# Nanobody design against a TonB C-terminal domain-containing protein

The surface covered by this nanobody was a patch of strands, bordered by helices, on a TonB C-terminal domain-containing protein from Mesorhizobium ephedrae. It offered exposed backbone, nonpolar side chains and positively charged groups. All structures and binding outcomes described here came from computation, and none was measured.

Target sequence: MRFVWIIALLLLGSLQSWAEETPAEFKRRLQQHVDGVCYAHIVRQAANRADQKGIIIQFRIGSDGSLQNVSVSSGSISKELRVHIGRAFEQLPKLKSVPGWAVHGMYRVPLILGG

Starting nanobody: QVQLVESGGGSVQAGGSLRLSCAASGNTFILDIMGWFRQAPGKEREGVAALRRYSGKTYYADSVKGRFTVSLDNAKNTVYLQMNSLKPEDTALYYCAALTITNIDEDALLVDYDYWGQGTQVTVSA

Folding the sequences together gives this model.
Amino acid sequence: MRFVWIIALLLLGSLQSWAEETPAEFKRRLQQHVDGVCYAHIVRQAANRADQKGIIIQFRIGSDGSLQNVSVSSGSISKELRVHIGRAFEQLPKLKSVPGWAVHGMYRVPLILGG
Amino acid sequence: QVQLVESGGGSVQAGGSLRLSCAASGNTFILDIMGWFRQAPGKEREGVAALRRYSGKTYYADSVKGRFTVSLDNAKNTVYLQMNSLKPEDTALYYCAALTITNIDEDALLVDYDYWGQGTQVTVSA
């Protein structure tokens, strides 16, 4: 049953070699990508000093995979933390293979900064 | 980890009212949308109502507009579904659901949700 469904999905794409990425799959990949900001030791240290456990980041995705107009949409954060988050986002590689339908939206993604 | 626990289901006569509650626990900060879905026997699960936590924007299925109201108590991390003027066709297992990553333009009743409760039965007799 499940195997038959996978084959049917692969055959529905007229110009595609394999099944298209779903919005849910893209969101998981996007979360993993953005979580890279939280791996920076200096970001976690700044968050701990500010007692900032988490934030909501809002951004648009460029067709080249860049994250554009990055902002914190869950409230204000310390200047120190904002600087380090900004630098970490600048160092983040571009997101690969961005689906065309994903480029037109504005995304909100949670980042867990402290335990 | 987020857990969702529904309550408030039961049996009522047509025209009656029920209020469902969904208490969220754990790291509830990450939840951007909370909503209600329902599934009647032999039917597909459908979106009923949803609320974007940070903007307050609400969504309703056409079949429930004007009768159902979704609301949020941030202090209790609890989303409610007030169901008025209930009909036999509202009989279903009602699920609370929550979503973390959102696209602002998505219809909250048609997207995939990350967290699900176990459901609470609502039965409306004629």

Residues are numbered sequentially along each chain, not by an antibody scheme. At the start, the binder's CDR1 loop lay over target G54, I55, I56, P110 and I112. CDR3 ran along the target strand from M106 to V109 and reached helix residues K27 and Q31. All three CDRs met target R108. Each round made one change to the baseline, meaning the best design up to that point.

Round 1. The first change was Y to R at position 54 in CDR2, where the tyrosine had rested against target R108. In the computational screen, it was predicted to strengthen binding, and R54 was carried into the baseline. The arginine lay against target I56 instead, while binder D32 lost its close packing with R108. The long nonpolar stem of arginine can cover an isoleucine while leaving its charge in water, which may explain the gain.

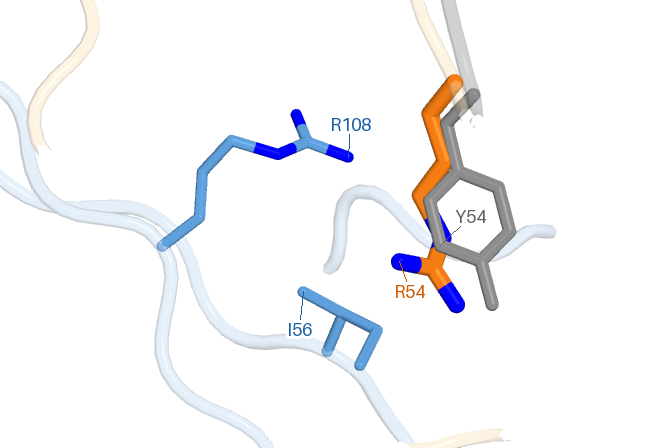
Y to R at position 54 with target I56 and R108, showing the old side chain in gray, the new one in orange and target residues in blue. In every panel, a dashed line is a polar contact in that particular model; the text follows the consensus of the predictions, so the two can differ.

Round 2. I to R at position 30 replaced a CDR1 side chain that sat against target P110. Checked in silico, it looked like a major downgrade and was set aside. The variant could not be placed on the target with confidence, so its contacts were unknown. A long, charged side chain was probably a poor match for the nonpolar surface around the proline.

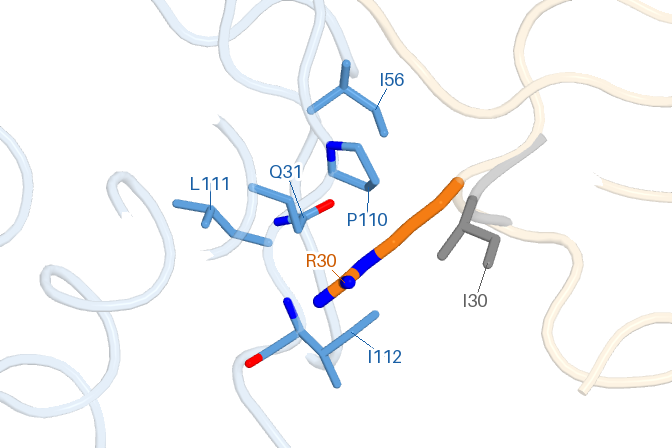
I to R at position 30, laid onto the earlier design's pose, with target P110, I112 and their neighbors.

Round 3. I to W at position 101 altered a CDR3 residue whose side chain nestled among target K27, Q31 and V109 and whose backbone hydrogen-bonded to K27. The predicted effect on binding was strongly negative, so I101 stayed. No reliable bound arrangement emerged. Tryptophan is also hydrophobic, but its rigid double ring was plausibly too large for this space between helix and strand.

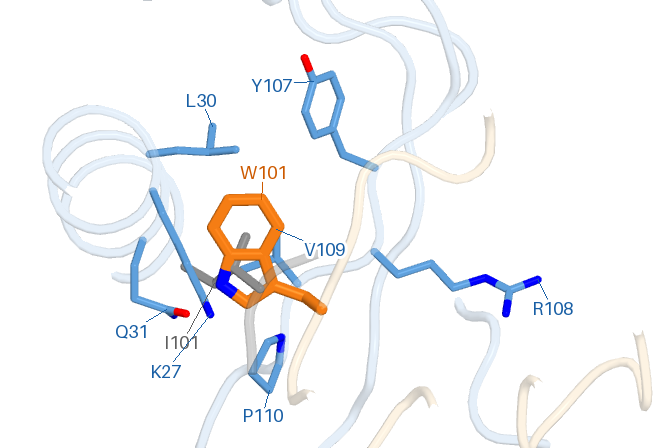
I to W at position 101 of the binder, with target residues including K27, Q31 and V109.

Round 4. T to I at position 102 changed a CDR3 residue that paired with target R108 through a backbone-to-backbone hydrogen bond. The variant's computed affinity was far lower than the baseline's, and it was dropped. The backbone bond survived, so the contacts did not explain the loss. Isoleucine branches like threonine but is larger and has no hydroxyl, and either difference could have mattered.

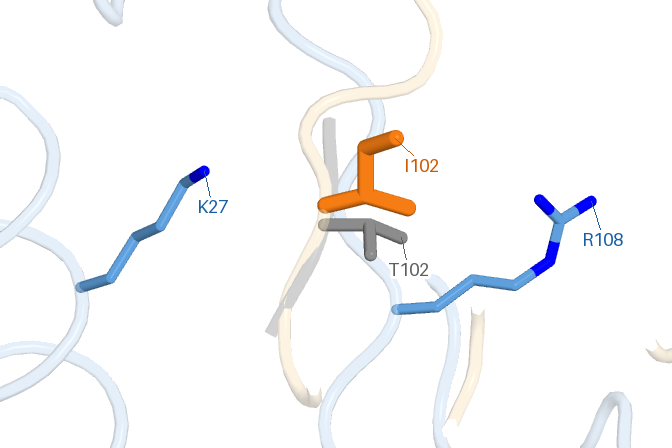
T to I at position 102, with target K27 and R108.

Round 5. N to R at position 103 replaced a CDR3 asparagine that, in the baseline, touched target Y107 and hydrogen-bonded to it. The prediction was a probable improvement, and R103 joined R54 in the baseline. The arginine still lay against Y107 but made its hydrogen bond to the backbone of target W101. Next door, binder I104 gained contact with target R108. Arginine's reach probably let it cover the aromatic ring and donate a bond to a backbone carbonyl beyond it.

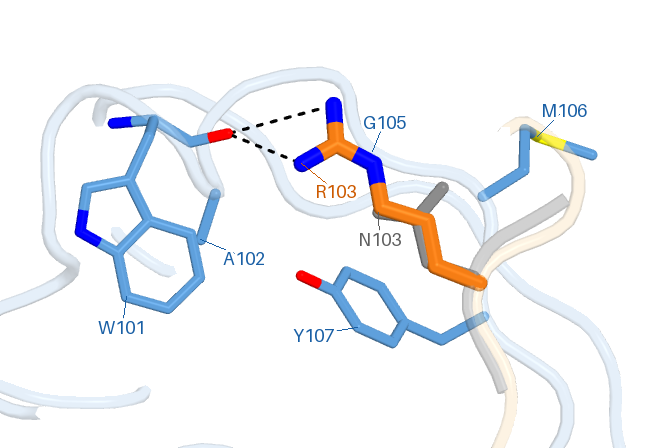
N to R at position 103, with target W101, A102, G105, M106 and Y107.

Round 6. I to D at position 101 put a small acid in place of the isoleucine lying among target K27, Q31 and V109. This change was expected to lower affinity sharply and was not kept. The model gave no trustworthy placement for the binder. Although a lysine was nearby, aspartate would remove nonpolar contact and put a charge in a partly sheltered spot. Together with round 3, this suggested that the site needed both moderate size and hydrophobic character.

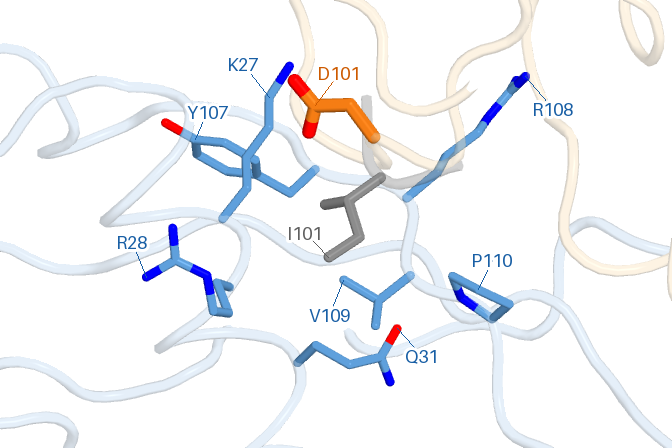
I to D at position 101, laid onto the earlier design's pose, with target residues including K27, Q31 and V109.

Round 7. R to Y at position 103 exchanged the arginine that lay along target Y107 and bonded to the backbone of target W101. The screen predicted much weaker binding, so R103 remained. The tyrosine touched Y107 and hydrogen-bonded to it, as the original asparagine had, but the bond to W101 was gone. That loss may have contributed, though asparagine had lacked the bond too. The stiff ring may also have fitted less easily here.

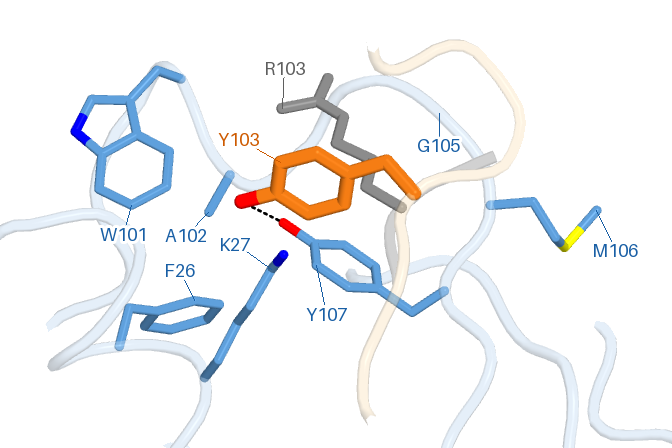
R to Y at position 103, with target W101, Y107 and surrounding residues.

Round 8. I to V at position 30 trimmed one carbon from a side chain that now contacted both target P110 and I112. In silico it looked like a wash, and the baseline kept isoleucine. Valine preserved both contacts. A slightly smaller branched, nonpolar residue was apparently enough to cover this patch.

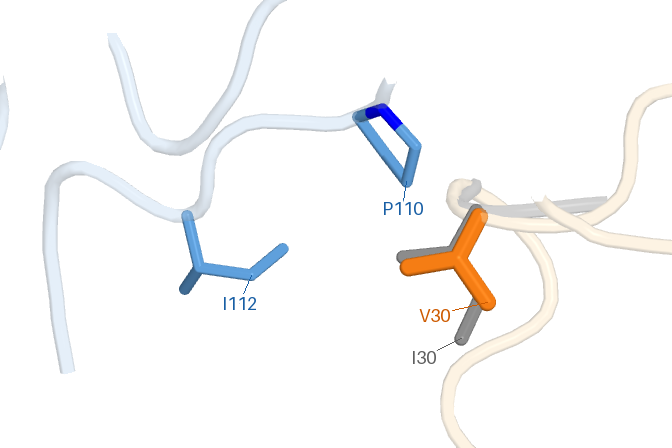
I to V at position 30, with target P110 and I112.

Round 9. T to F at position 102 introduced an aromatic ring where the binder's backbone paired with target R108. The modelled effect on binding was heavily negative, and the change was discarded. The backbone bond disappeared, and phenylalanine only grazed target K27, M106, Y107 and R108. Elsewhere, binder R103 picked up contact with target G105, and binder F29 lost contact with target S74. The bulky ring probably pushed CDR3 out of its close fit along the strand.

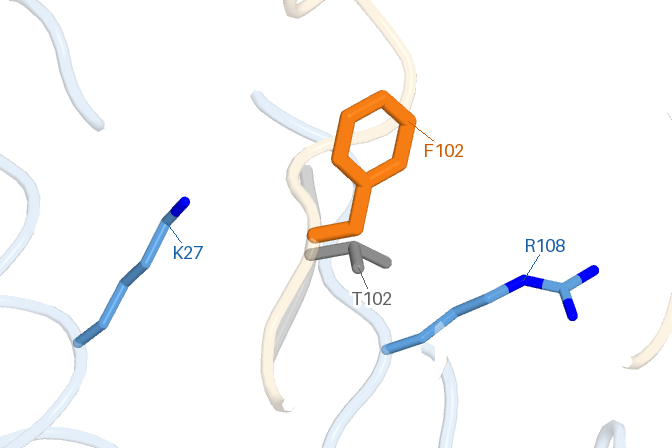
T to F at position 102, with target K27 and R108.

Round 10. F to L at position 29 replaced a CDR1 ring that spread over target G54, I55, I56 and S74. Predicted affinity was lower than the baseline's, so F29 was retained. Leucine merely brushed I56, and binder I30 lost its contact with target I112. Glycine leaves backbone exposed, and a broad, flat ring probably covered that surface better than leucine could, perhaps steadying the neighboring residue as well.

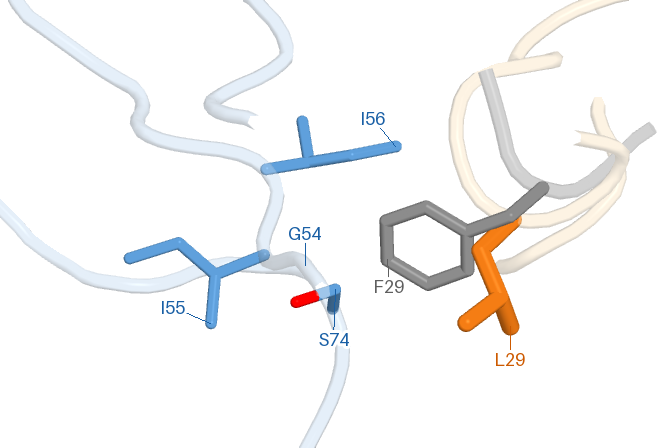
F to L at position 29, with target G54, I55, I56 and S74.

Round 11. T to Q at position 102 placed a longer polar side chain on the residue whose backbone bonded to target R108. The calculation indicated a probable severe impairment, and threonine stayed. The variant had no dependable position on the target, leaving no contacts to interpret. Polarity alone evidently could not stand in for threonine, and limited room was a reasonable inference.

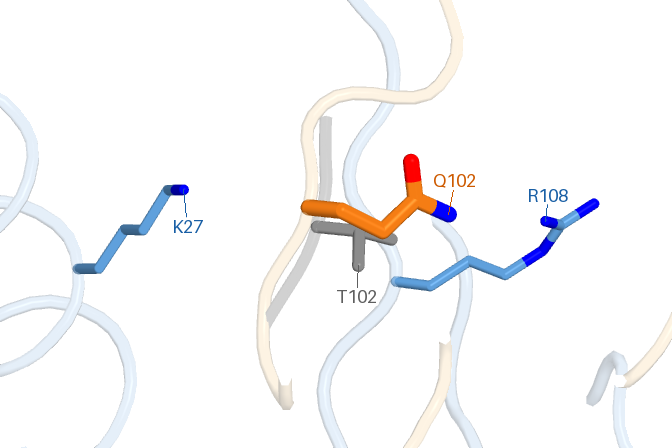
T to Q at position 102, with target K27 and R108.

Round 12. N to G at position 27 removed a CDR1 side chain that only skimmed target I112. The change was expected to leave affinity about the same, and it was not adopted. Glycine made no consistent contact with the target. The asparagine had probably contributed little from its place at the rim of the interface.

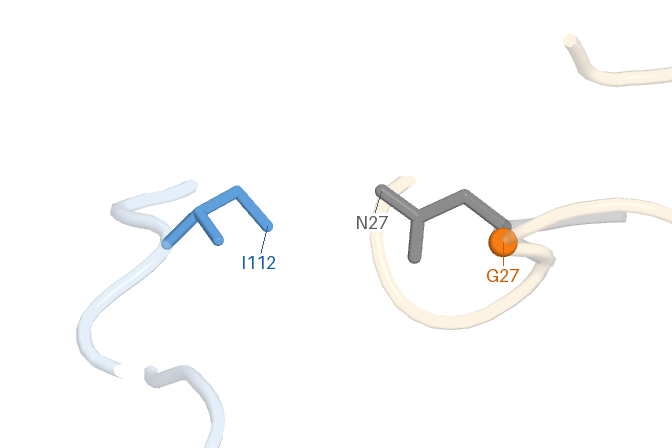
N to G at position 27 of the binder, with target I112.

Round 13. T to V at position 102 swapped a hydroxyl for a methyl group on the residue paired with target R108. The screen predicted weaker binding, though the drop was smaller than with isoleucine, phenylalanine or glutamine. The baseline was unchanged. Valine kept the backbone bond and added contact with R108, so the contacts did not account for the decline. Since valine is close to threonine in shape, the series suggested that small size mattered and that the hydroxyl helped too, perhaps by supporting the loop's conformation.

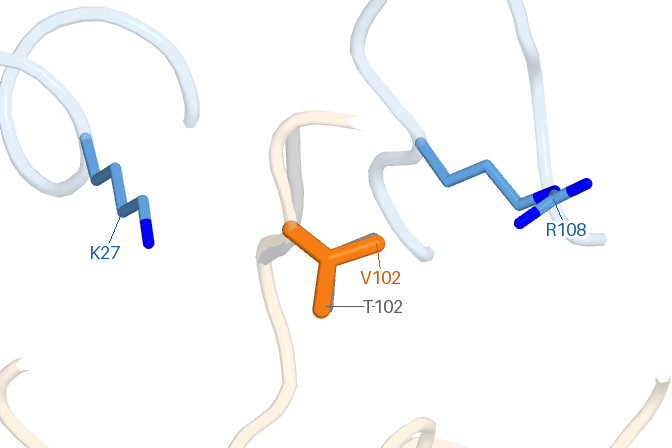
T to V at position 102, with target K27 and R108.

Round 14. I to H at position 30 put a polar ring in place of the side chain bridging target P110 and I112. Checked computationally, it looked like a downgrade and was not taken forward. Histidine held on to P110 but lost I112. Alongside the valine and arginine results, this pointed to a preference for compact aliphatic side chains on this nonpolar patch.

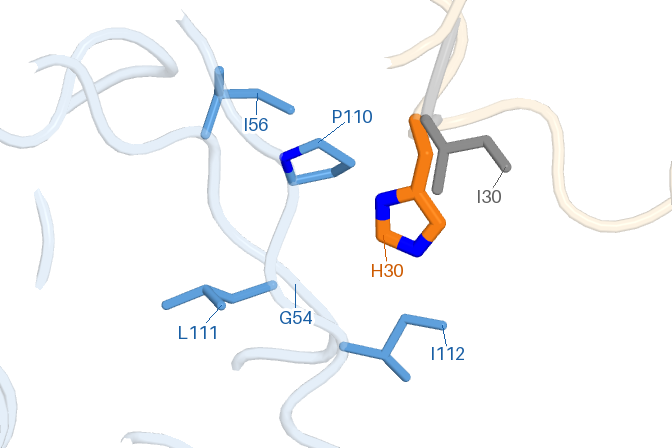
I to H at position 30, with target P110, I112 and their neighbors.

Round 15. L to D at position 99 changed a CDR3 residue that had only glancing contact with target K27. The predicted effect on binding was strongly negative, and leucine was kept. Aspartate formed no lasting contact with K27 or any other target residue. So slight a contact could hardly explain so large a loss. The leucine may instead have supported the base of CDR3 from within the binder.

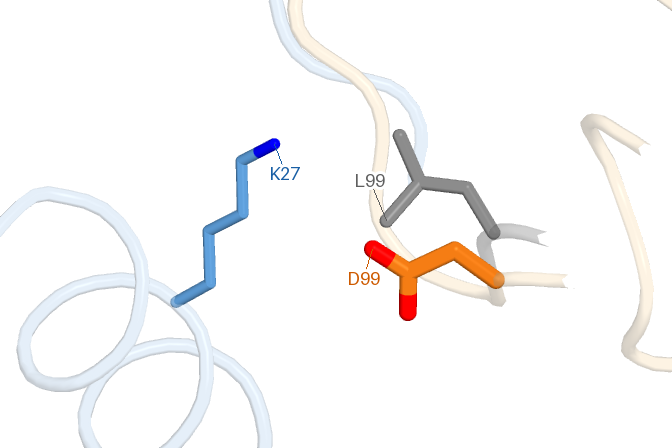
L to D at position 99, with target K27.

The best design overall was the one from round 5, carrying Y to R at position 54 and N to R at position 103. It was predicted to bind far better than the starting nanobody, and its interface was modelled with confidence.

Final nanobody: QVQLVESGGGSVQAGGSLRLSCAASGNTFILDIMGWFRQAPGKEREGVAALRRRSGKTYYADSVKGRFTVSLDNAKNTVYLQMNSLKPEDTALYYCAALTITRIDEDALLVDYDYWGQGTQVTVSA

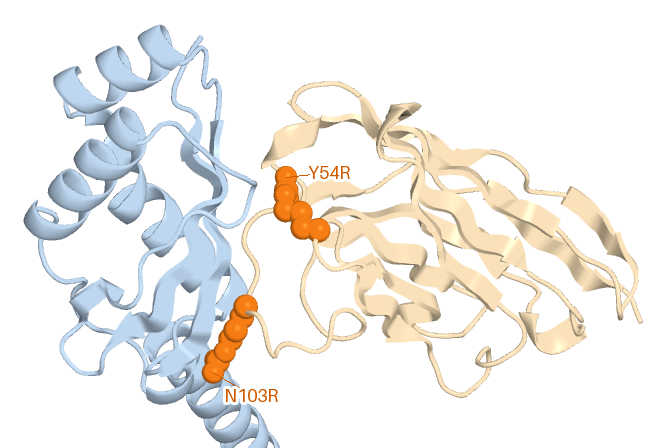
The whole final complex, with the target in pale blue, the binder in pale orange and the side chains that differ from the start as orange spheres.

The predictions favored a binder whose CDR3 paired closely with the target strand, with backbone bonds from T102 to target R108 and from I104 to target M106. Threonine was preferred at position 102, flanked by a medium-sized hydrophobic residue at 101 and an arginine at 103 that reached past target Y107 to the backbone of target W101. Over the nonpolar patch, they favored phenylalanine at 29, isoleucine or valine at 30, and arginine over tyrosine at 54. Binder D32 and E106 formed salt bridges with target R108 and K27, respectively, although neither they nor I104 were varied. Binder position 27 tolerated glycine.

The predictions argued against larger side chains or loss of the hydroxyl at 102, tryptophan or aspartate at 101, tyrosine at 103, leucine at 29, and polar or charged residues at 30. They also favored keeping L99 despite its slight contact. Although target K27 was nearby, aspartate at either 99 or 101 was predicted to weaken binding greatly.